# Side-chain changes in a two-helix contact with a Moraxella helix-turn-helix domain

## The target surface under the binder

The surface covered by the binder was one face of the first long helix of a helix-turn-helix domain-containing protein from Moraxella, together with a turn further along the chain. The target sequence, which may be one domain of the full protein, was:

Target: MVFNAIMRIIMQAMQILRKLKAEYGINPTQVAKRTGITQSTVQRIYTGQTKDCRSSNYHKIKDLYEQTKTPSGN

The binder was an 88-residue minibinder, and the starting design was:

Starting design: SEQEEIIEILEQMFAVLEDASDETASNILDLMLELLEEIEGVRFSDAQKRTLAEFARRVARLARTSKSPRNRRRYRRIYRRIQRLISQ

The two are predicted to dock like this:
């Protein structure tokens, strides 16, 4: 169901943002800077205020989290 | 399955709710009520109903500890909606 898929993306993006802040100290403002997503959009995702999270924004946030977990440098 | 997906979404919502500000909690509760309305009539297995019962216990605890009367009413609505899913 399309509604469930949209809701899952929203909740996954929100969860990643919370992990970035809790685990690495990267707050929504810093996420916006690093991903190029507007600060207002990241903040709305972070607080659950949006009912639509674009797939491109989800992937940018996810990519930042994966890069933070496994930094290039070995 | 659709049922497994719904349970995963609910788990994610409860995980955020337990540590959320009142504003974030209010937004999540609105999304949760929309989800529960959308899935009205979805049938769950007996094992999944036991998981839903765990969610009902978590929302009851959140209702008892919430300092927001508005959020307490929403928690009670969610509790009733989850119990309805368990009963069908």

Structures and outcomes alike were computed here; nothing was measured.

On the target's long helix, F3, M7, M11, M14 and R18 lined up along one side, making a mostly greasy strip with positive charge at R8 and R18. The turn contributed T47, G48 and Q49. Two binder helices met this surface in the starting model. From binder helix 1, I9, Q12, M13 and V16 lay along the strip, while E8 formed a salt bridge with the target's R8. From binder helix 2, I28, L31, L35 and E38 covered the strip from M14 back to F3, and T24 and N27 reached the turn.

Each trial was compared with the parent sequence, meaning the best design so far. Only a variant predicted to be better replaced it.

## Both binder helices at once

Trial 1 combined changes on both helices. Should M13→L + T24→D + E38→I be made, recognition of the target was predicted to deteriorate greatly. In the parent sequence, M13 sat against the target's M7 and M11, T24 against T47, and E38 against F3. The model found no dependable placement for the variant, so its new contacts could not be read. Placing a charge at position 24, where a small neutral side chain had met T47, may have contributed, but the three changes were not separated. The parent sequence stayed as it was.

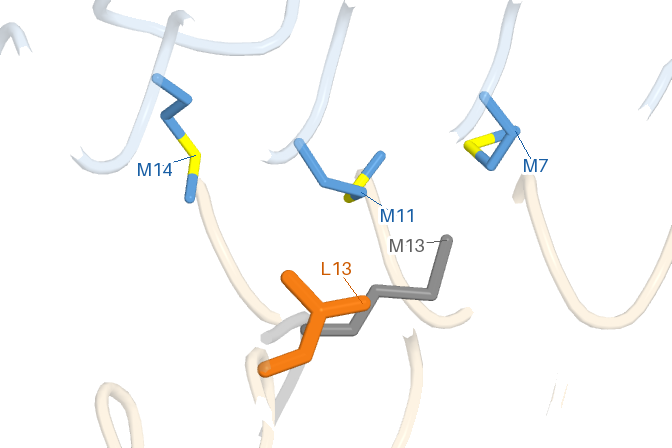
Close-up of M13→L in trial 1, with the old side chain in gray, the new one in orange and the target's M7, M11 and M14 in blue. The close-ups each come from a single predicted structure, whose polar contacts are dashed; the text counts only contacts that most of the models share.

Trial 2 returned to M13 and added two changes near the turn. Scoring of M13→V + E23→S + N27→Y against the target placed it far below the parent sequence, again as a prediction. The N27 side chain had hydrogen-bonded to the backbone of the target's T47 and rested on G48 and Q49, while E23 only grazed Q49. No reliable pose emerged for the variant. Tyrosine is much larger than asparagine and may have crowded the turn, though valine's shorter reach at position 13 could equally have mattered. The parent sequence was retained.

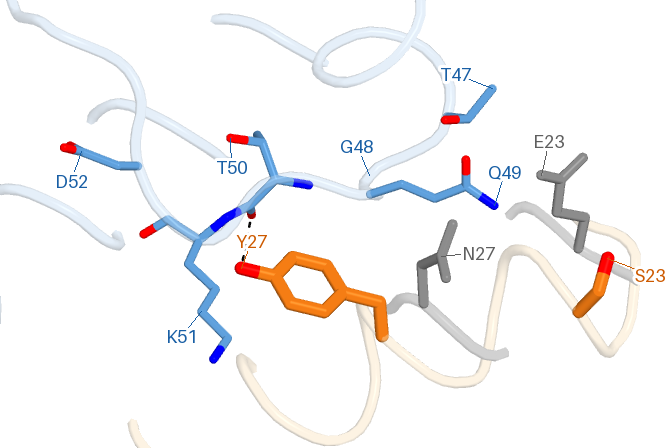
Close-up of N27→Y and E23→S in trial 2, with the target's T47, G48, Q49, T50, K51 and D52.

Trial 3 stayed on binder helix 1. Were the binder to take on I6→V + Q12→F + M13→L, the predicted result would be a loss of binding. Q12 and M13 had both touched the target's M11, with M13 also reaching M7; I6 made only a light contact with N4. The variant's position on the target was left unresolved. Phenylalanine is bulky and rigid beside glutamine, which may have hurt, but this trial could not assign the loss to one residue. None of the changes was carried forward.

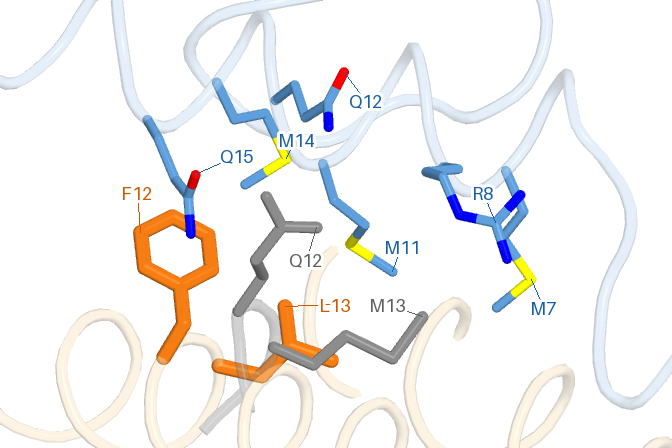
Close-up of Q12→F and M13→L in trial 3, with the target's M7, R8, M11, Q12, M14 and Q15.

## Around the target's R8, M11 and F3

Trial 4 tested the salt bridge by itself. The short version for E8→Q: likely no change in predicted binding. Glutamate had paired its negative charge with the target's R8; glutamine, nearly the same size but neutral, made a hydrogen bond to R8 instead. Nearby, the binder's V16 exchanged its contact with M14 for one with M11. The retained polar link probably explains the level result. With nothing gained, E8 remained in the parent sequence.

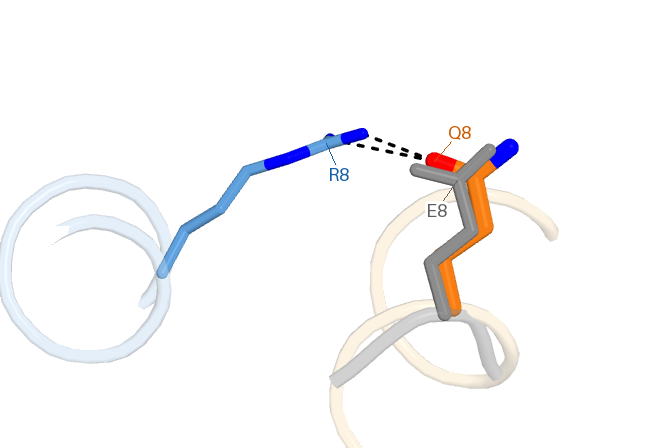
Close-up of E8→Q in trial 4, with the target's R8.

Trial 5 changed the same position more severely, along with two others. Given E8→S + Q12→G + T24→M, the model expected binding that was strongly diminished. The parent's contacts at these positions were the salt bridge to the target's R8, the packing on M11 and the packing on T47. No trustworthy arrangement was predicted for the variant. Serine is too short to replace glutamate's reach, and glycine has no side chain to cover M11, so either could have contributed. The parent sequence was unchanged.

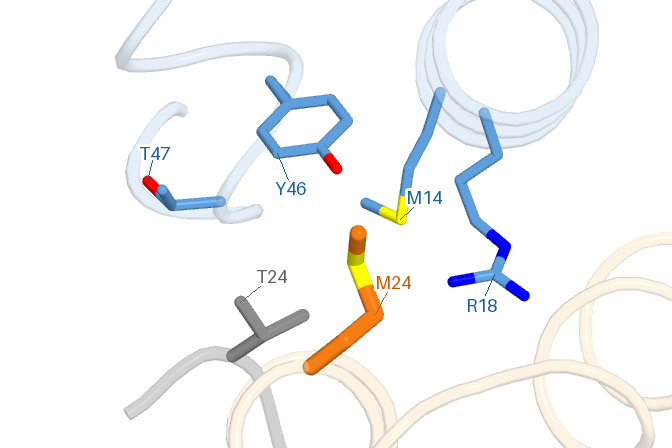
Close-up of T24→M in trial 5, with the target's M14, R18, Y46 and T47.

Trial 6 altered three neighbors along binder helix 1. The I9→G + Q12→H + V16→D variant — drop; predicted to bind the target far worse. I9 had covered the target's N4, M7 and R8, Q12 had met M11, and V16 had rested on M14 and R18. The model could not settle the variant on the surface. Two greasy side chains were lost together, one of them to a charged residue facing a methionine, which plausibly weakened the packing. The individual shares remained unknown, and the parent sequence stood.

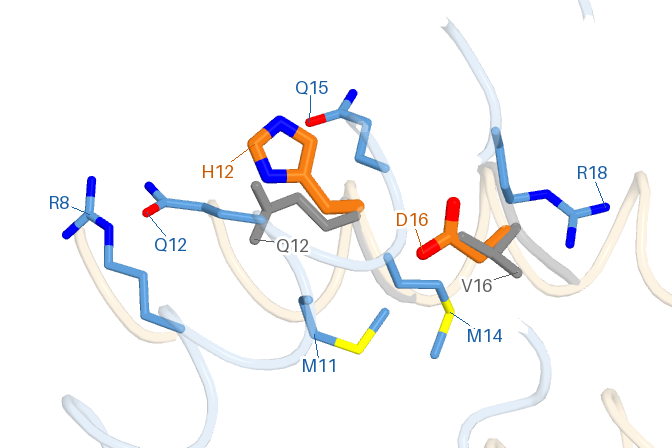
Close-up of V16→D and Q12→H in trial 6, laid onto the earlier design's pose, with the target's R8, M11, Q12, M14, Q15 and R18.

Trial 7 moved to the far end of binder helix 2. Should E38→M be made, recognition of the target was predicted to continue unaltered. Glutamate and methionine both lay against the target's F3, so the contact survived the switch from a charged to a greasy side chain. Both are long and flexible, which may be why either could cover the ring. E38 was kept in the parent sequence.

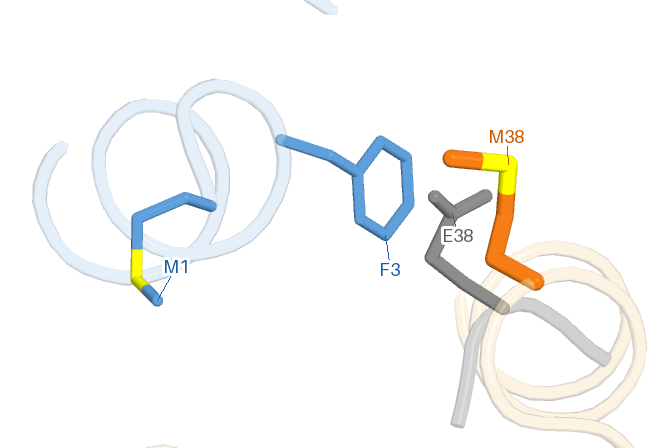
Close-up of E38→M in trial 7, with the target's M1 and F3.

Trial 8 isolated a change seen earlier in combination. Scoring of Q12→F against the target placed it far below the parent sequence in the predictions. The glutamine had packed on the target's M11; with phenylalanine, no firm pose was obtained. A rigid aromatic ring was probably too bulky for this spot. The drop was larger than in trial 3, where the same change came with two others, and the contacts did not explain that difference. Q12 remained.

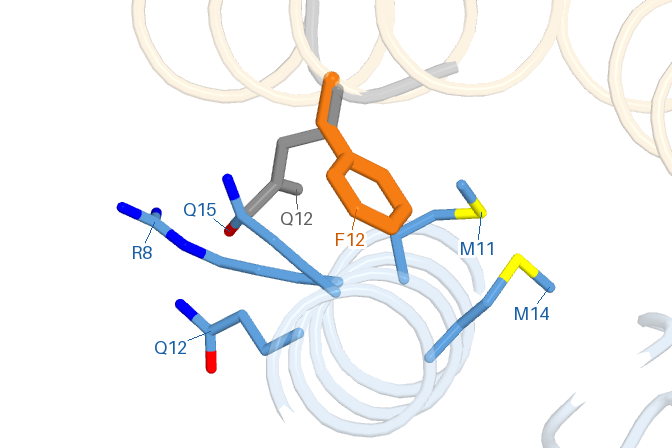
Close-up of Q12→F in trial 8, laid onto the earlier design's pose, with the target's R8, M11, Q12, M14 and Q15.

## Along the target's methionine strip

Trial 9 made a small change in size on binder helix 1. Were the binder to take on V16→L, the predicted result would be an improvement in binding. Valine had rested on the target's M14 and R18; leucine kept both and added M11. The extra length of a side chain that was still greasy likely let it cover more of the strip. V16→L was carried forward into the parent sequence.

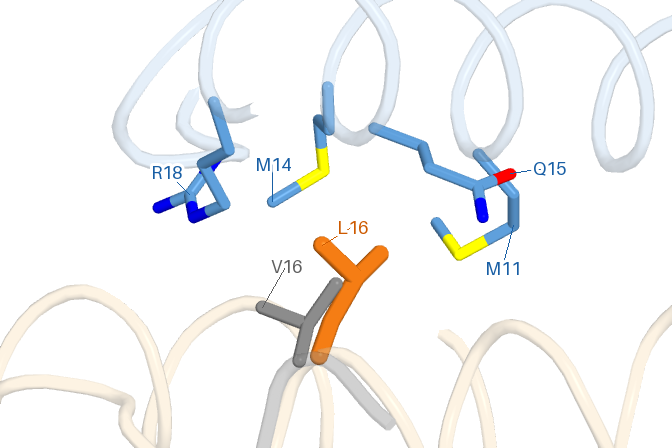
Close-up of V16→L in trial 9, with the target's M11, M14, Q15 and R18.

Trial 10 shortened an acidic side chain near the start of binder helix 1. The short version for E5→D: likely no change in predicted binding. Glutamate had touched the target's N4 and R8 only lightly, whereas aspartate formed a salt bridge with R8. Since E8 already supplied negative charge to R8, a second partner may have added little. The parent sequence kept E5.

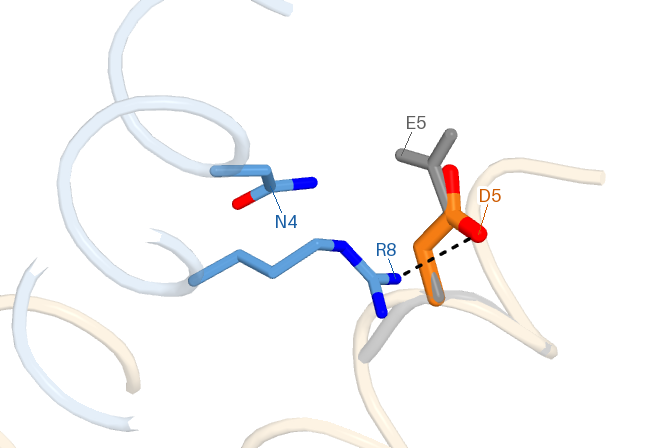
Close-up of E5→D in trial 10, with the target's N4 and R8.

Trial 11 put a charge in the middle of the greasy contact. Given I9→D, the model expected binding that was greatly diminished. Isoleucine had packed on the target's N4, M7 and R8. Aspartate made a salt bridge with R8 but gave up that packing, while E8 lost its own salt bridge to R8 and L16 its contact with R18. New hydrogen bonds from the binder's Q12 to Q15 and from E23 to Q49 did not compensate. A charged side chain was probably a poor substitute for a greasy one beside M7. The parent sequence kept I9.

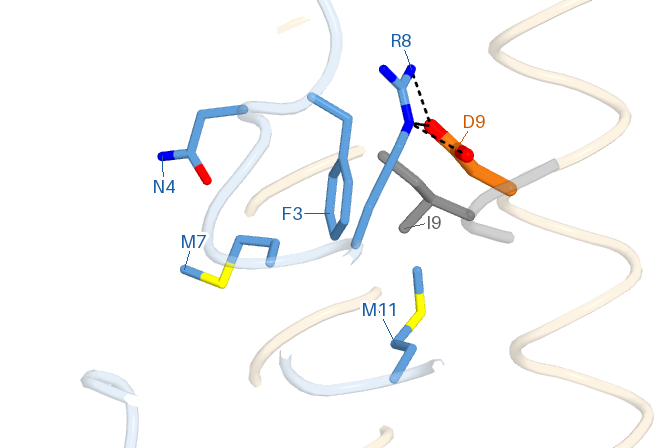
Close-up of I9→D in trial 11, with the target's F3, N4, M7, R8 and M11.

Trial 12 exchanged one greasy residue for another on binder helix 2. The L31→I variant — drop; predicted to bind the target far worse. Leucine had packed on the target's M7 and K51; isoleucine met F3 instead. The disturbance spread to binder helix 1: M13 gained F3, but E8 lost its salt bridge to R8, and I9 lost N4 and M7. The two side chains are equally large and greasy, so their different branching was the likelier cause. L31 was retained.

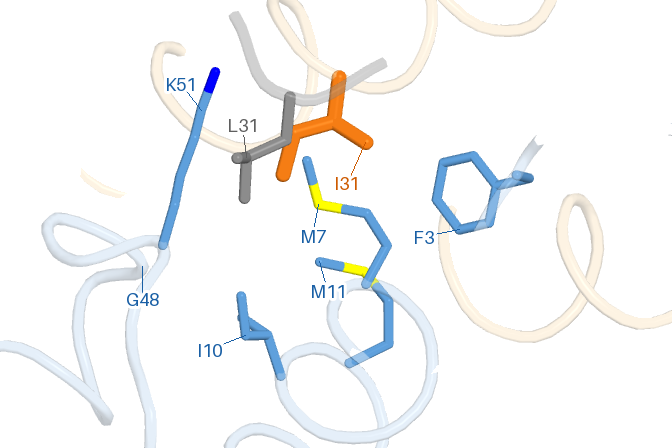
Close-up of L31→I in trial 12, with the target's F3, M7, I10, M11, G48 and K51.

Trial 13 tried a polar but uncharged residue at position 9. Should I9→Q be made, recognition of the target was predicted to deteriorate greatly. In place of isoleucine's packing on the target's N4, M7 and R8, glutamine made only faint contacts with M7, R8 and M11. E38 also lost F3, although E23 gained a hydrogen bond to Q49. Glutamine's polarity probably suited this greasy spot poorly. The parent sequence again kept I9.

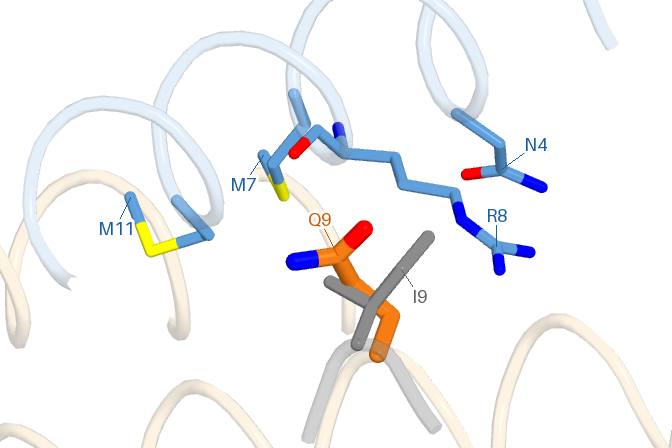
Close-up of I9→Q in trial 13, with the target's N4, M7, R8 and M11.

## The start and middle of binder helix 1

Trial 14 replaced a light acidic contact with a large aromatic one. Scoring of E5→W against the target placed it far below the parent sequence, by prediction. E5 had brushed the target's N4 and R8; the tryptophan variant had no position the model could support. Tryptophan is far bulkier and lacks the negative charge that suits R8, and either property may have counted against it. E5 stayed.

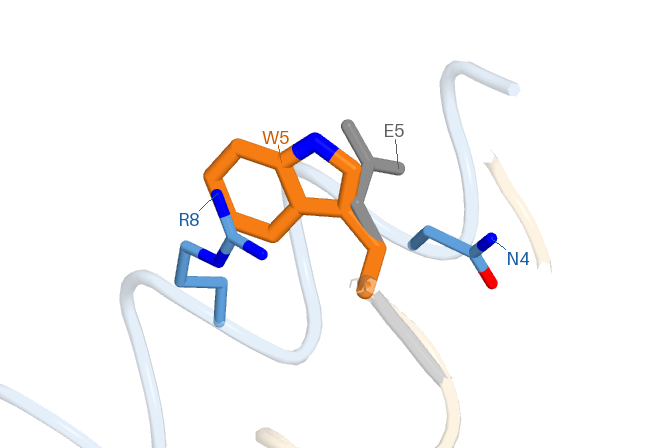
Close-up of E5→W in trial 14, laid onto the earlier design's pose, with the target's N4 and R8.

Trial 15 came back to position 12 with a flexible greasy side chain. Were the binder to take on Q12→M, the predicted result would be an improvement in binding. Glutamine had met only the target's M11; methionine covered R8, M11 and Q15, and E23 gained a hydrogen bond to Q49. Methionine is greasy like its neighbors on the strip and slimmer than phenylalanine, which probably let it settle where the ring had not. Q12→M joined V16→L in the parent sequence.

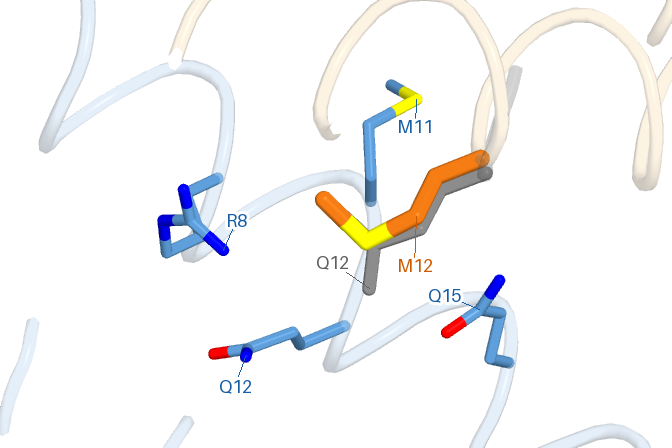
Close-up of Q12→M in trial 15, with the target's R8, M11, Q12 and Q15.

Trial 16 repeated the change from trial 10, now beside M12. The short version for E5→D: likely much worse predicted binding. E5 again made light contacts with the target's N4 and R8, but this time no secure pose was found for aspartate. The charge was the same and the side chain only slightly shorter, so the contacts did not explain why a previously neutral change became so costly. E5 was kept.

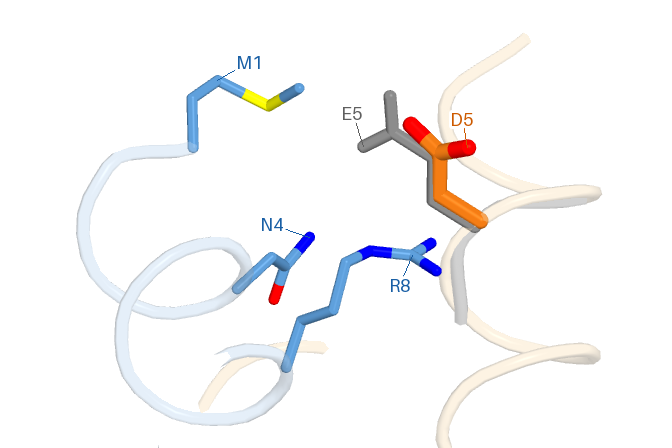
Close-up of E5→D in trial 16, laid onto the earlier design's pose, with the target's M1, N4 and R8.

## The F3 end and positions away from the target

Trial 17 joined one contact residue with two outside the interface. Given S21→D + E38→R + V59→A, the model expected binding that was improved. R38 still packed on the target's F3, as E38 had. Position 21, in a loop, and position 59, in binder helix 3, had no steady target contact before or after. Arginine's long side chain could plausibly cover F3 as glutamate had, but the contacts did not show which change produced the gain. All three were carried forward.

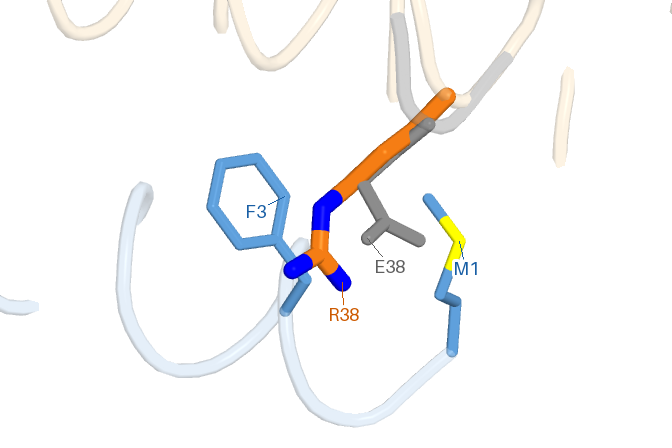
Close-up of E38→R in trial 17, with the target's M1 and F3.

Trial 18 introduced two prolines. The M12→P + R38→M + I39→P variant — drop; predicted to bind the target worse. M12 had covered the target's R8, M11, Q12 and Q15; proline kept only M11. M38 still lay on F3, while position 39 lost a faint contact with M1. Proline disrupts helices, and both prolines fell within one, so they were the likelier source of the loss, though the trial did not separate them from R38→M. The parent sequence was unchanged.

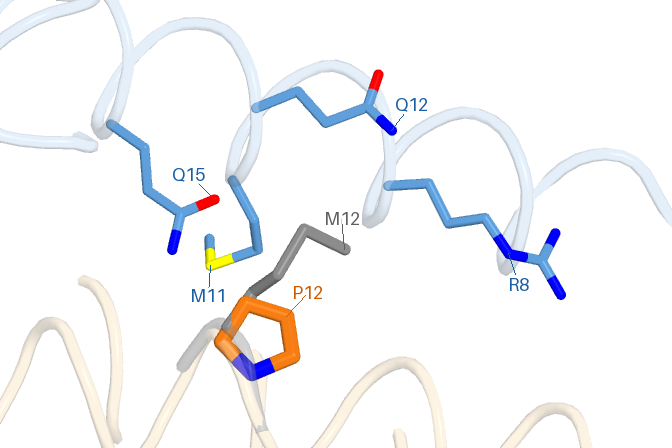
Close-up of M12→P in trial 18, with the target's R8, M11, Q12 and Q15.

Trial 19 combined two interface changes with one near the end of the chain. Should E8→S + R38→E + S87→A be made, recognition of the target was predicted to deteriorate. E8 lost its salt bridge with the target's R8, and serine found no steady partner. E38 kept the contact with F3, and position 87 touched nothing on the target either way. Serine's short side chain probably could not reach R8, although a contribution from R38→E could not be excluded. The parent sequence remained in place.

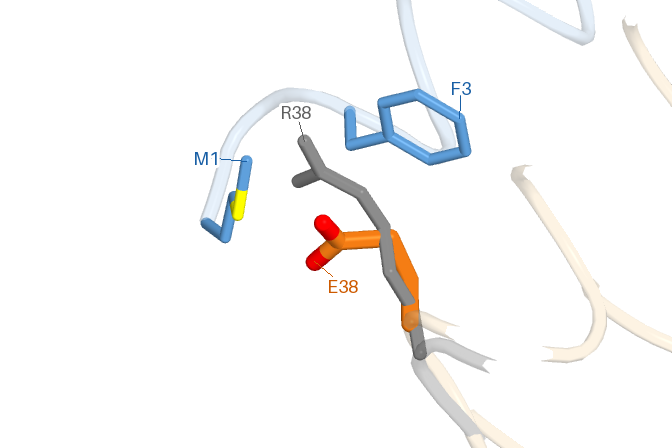
Close-up of R38→E in trial 19, with the target's M1 and F3.

## The complete interface

The best design overall was therefore the parent sequence from trial 17, carrying Q12→M, V16→L, S21→D, E38→R and V59→A. It was predicted to bind far better than the starting design, with a confidently modelled interface.

Final design: SEQEEIIEILEMMFALLEDADDETASNILDLMLELLERIEGVRFSDAQKRTLAEFARRAARLARTSKSPRNRRRYRRIYRRIQRLISQ

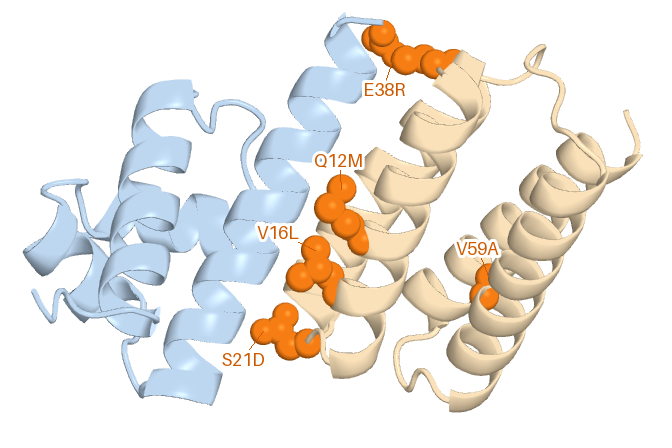
The whole final complex, with the target in pale blue, the binder in pale orange and the side chains that differ from the start as orange spheres.

## What this target wants from a binder

The predictions favored a greasy seam along the target's long helix, with acidic side chains beside R8. On binder helix 1, position 9 called for isoleucine: aspartate and glutamine each failed alone. Position 12 favored flexible methionine over glutamine, and phenylalanine was strongly disfavored. Position 16 favored leucine over valine. On binder helix 2, position 31 needed leucine, since even isoleucine was costly. L35, packed on F3, was never tested.

Near R8, position 8 wanted a side chain long enough for a polar link. Glutamine matched glutamate when tested alone, while serine appeared only in losing combinations. Glutamate was the safest choice at position 5, because aspartate was neutral in one background and harmful in another.

Position 38 accepted glutamate, methionine or arginine against F3, and arginine's own benefit remained unproven. M13, T24 and N27 were changed only in losing groups, so keeping them is cautious rather than established. The predictions advise against polar or charged replacements at position 9, bulky aromatics at positions 5 and 12, and, more tentatively, prolines within the contact helices.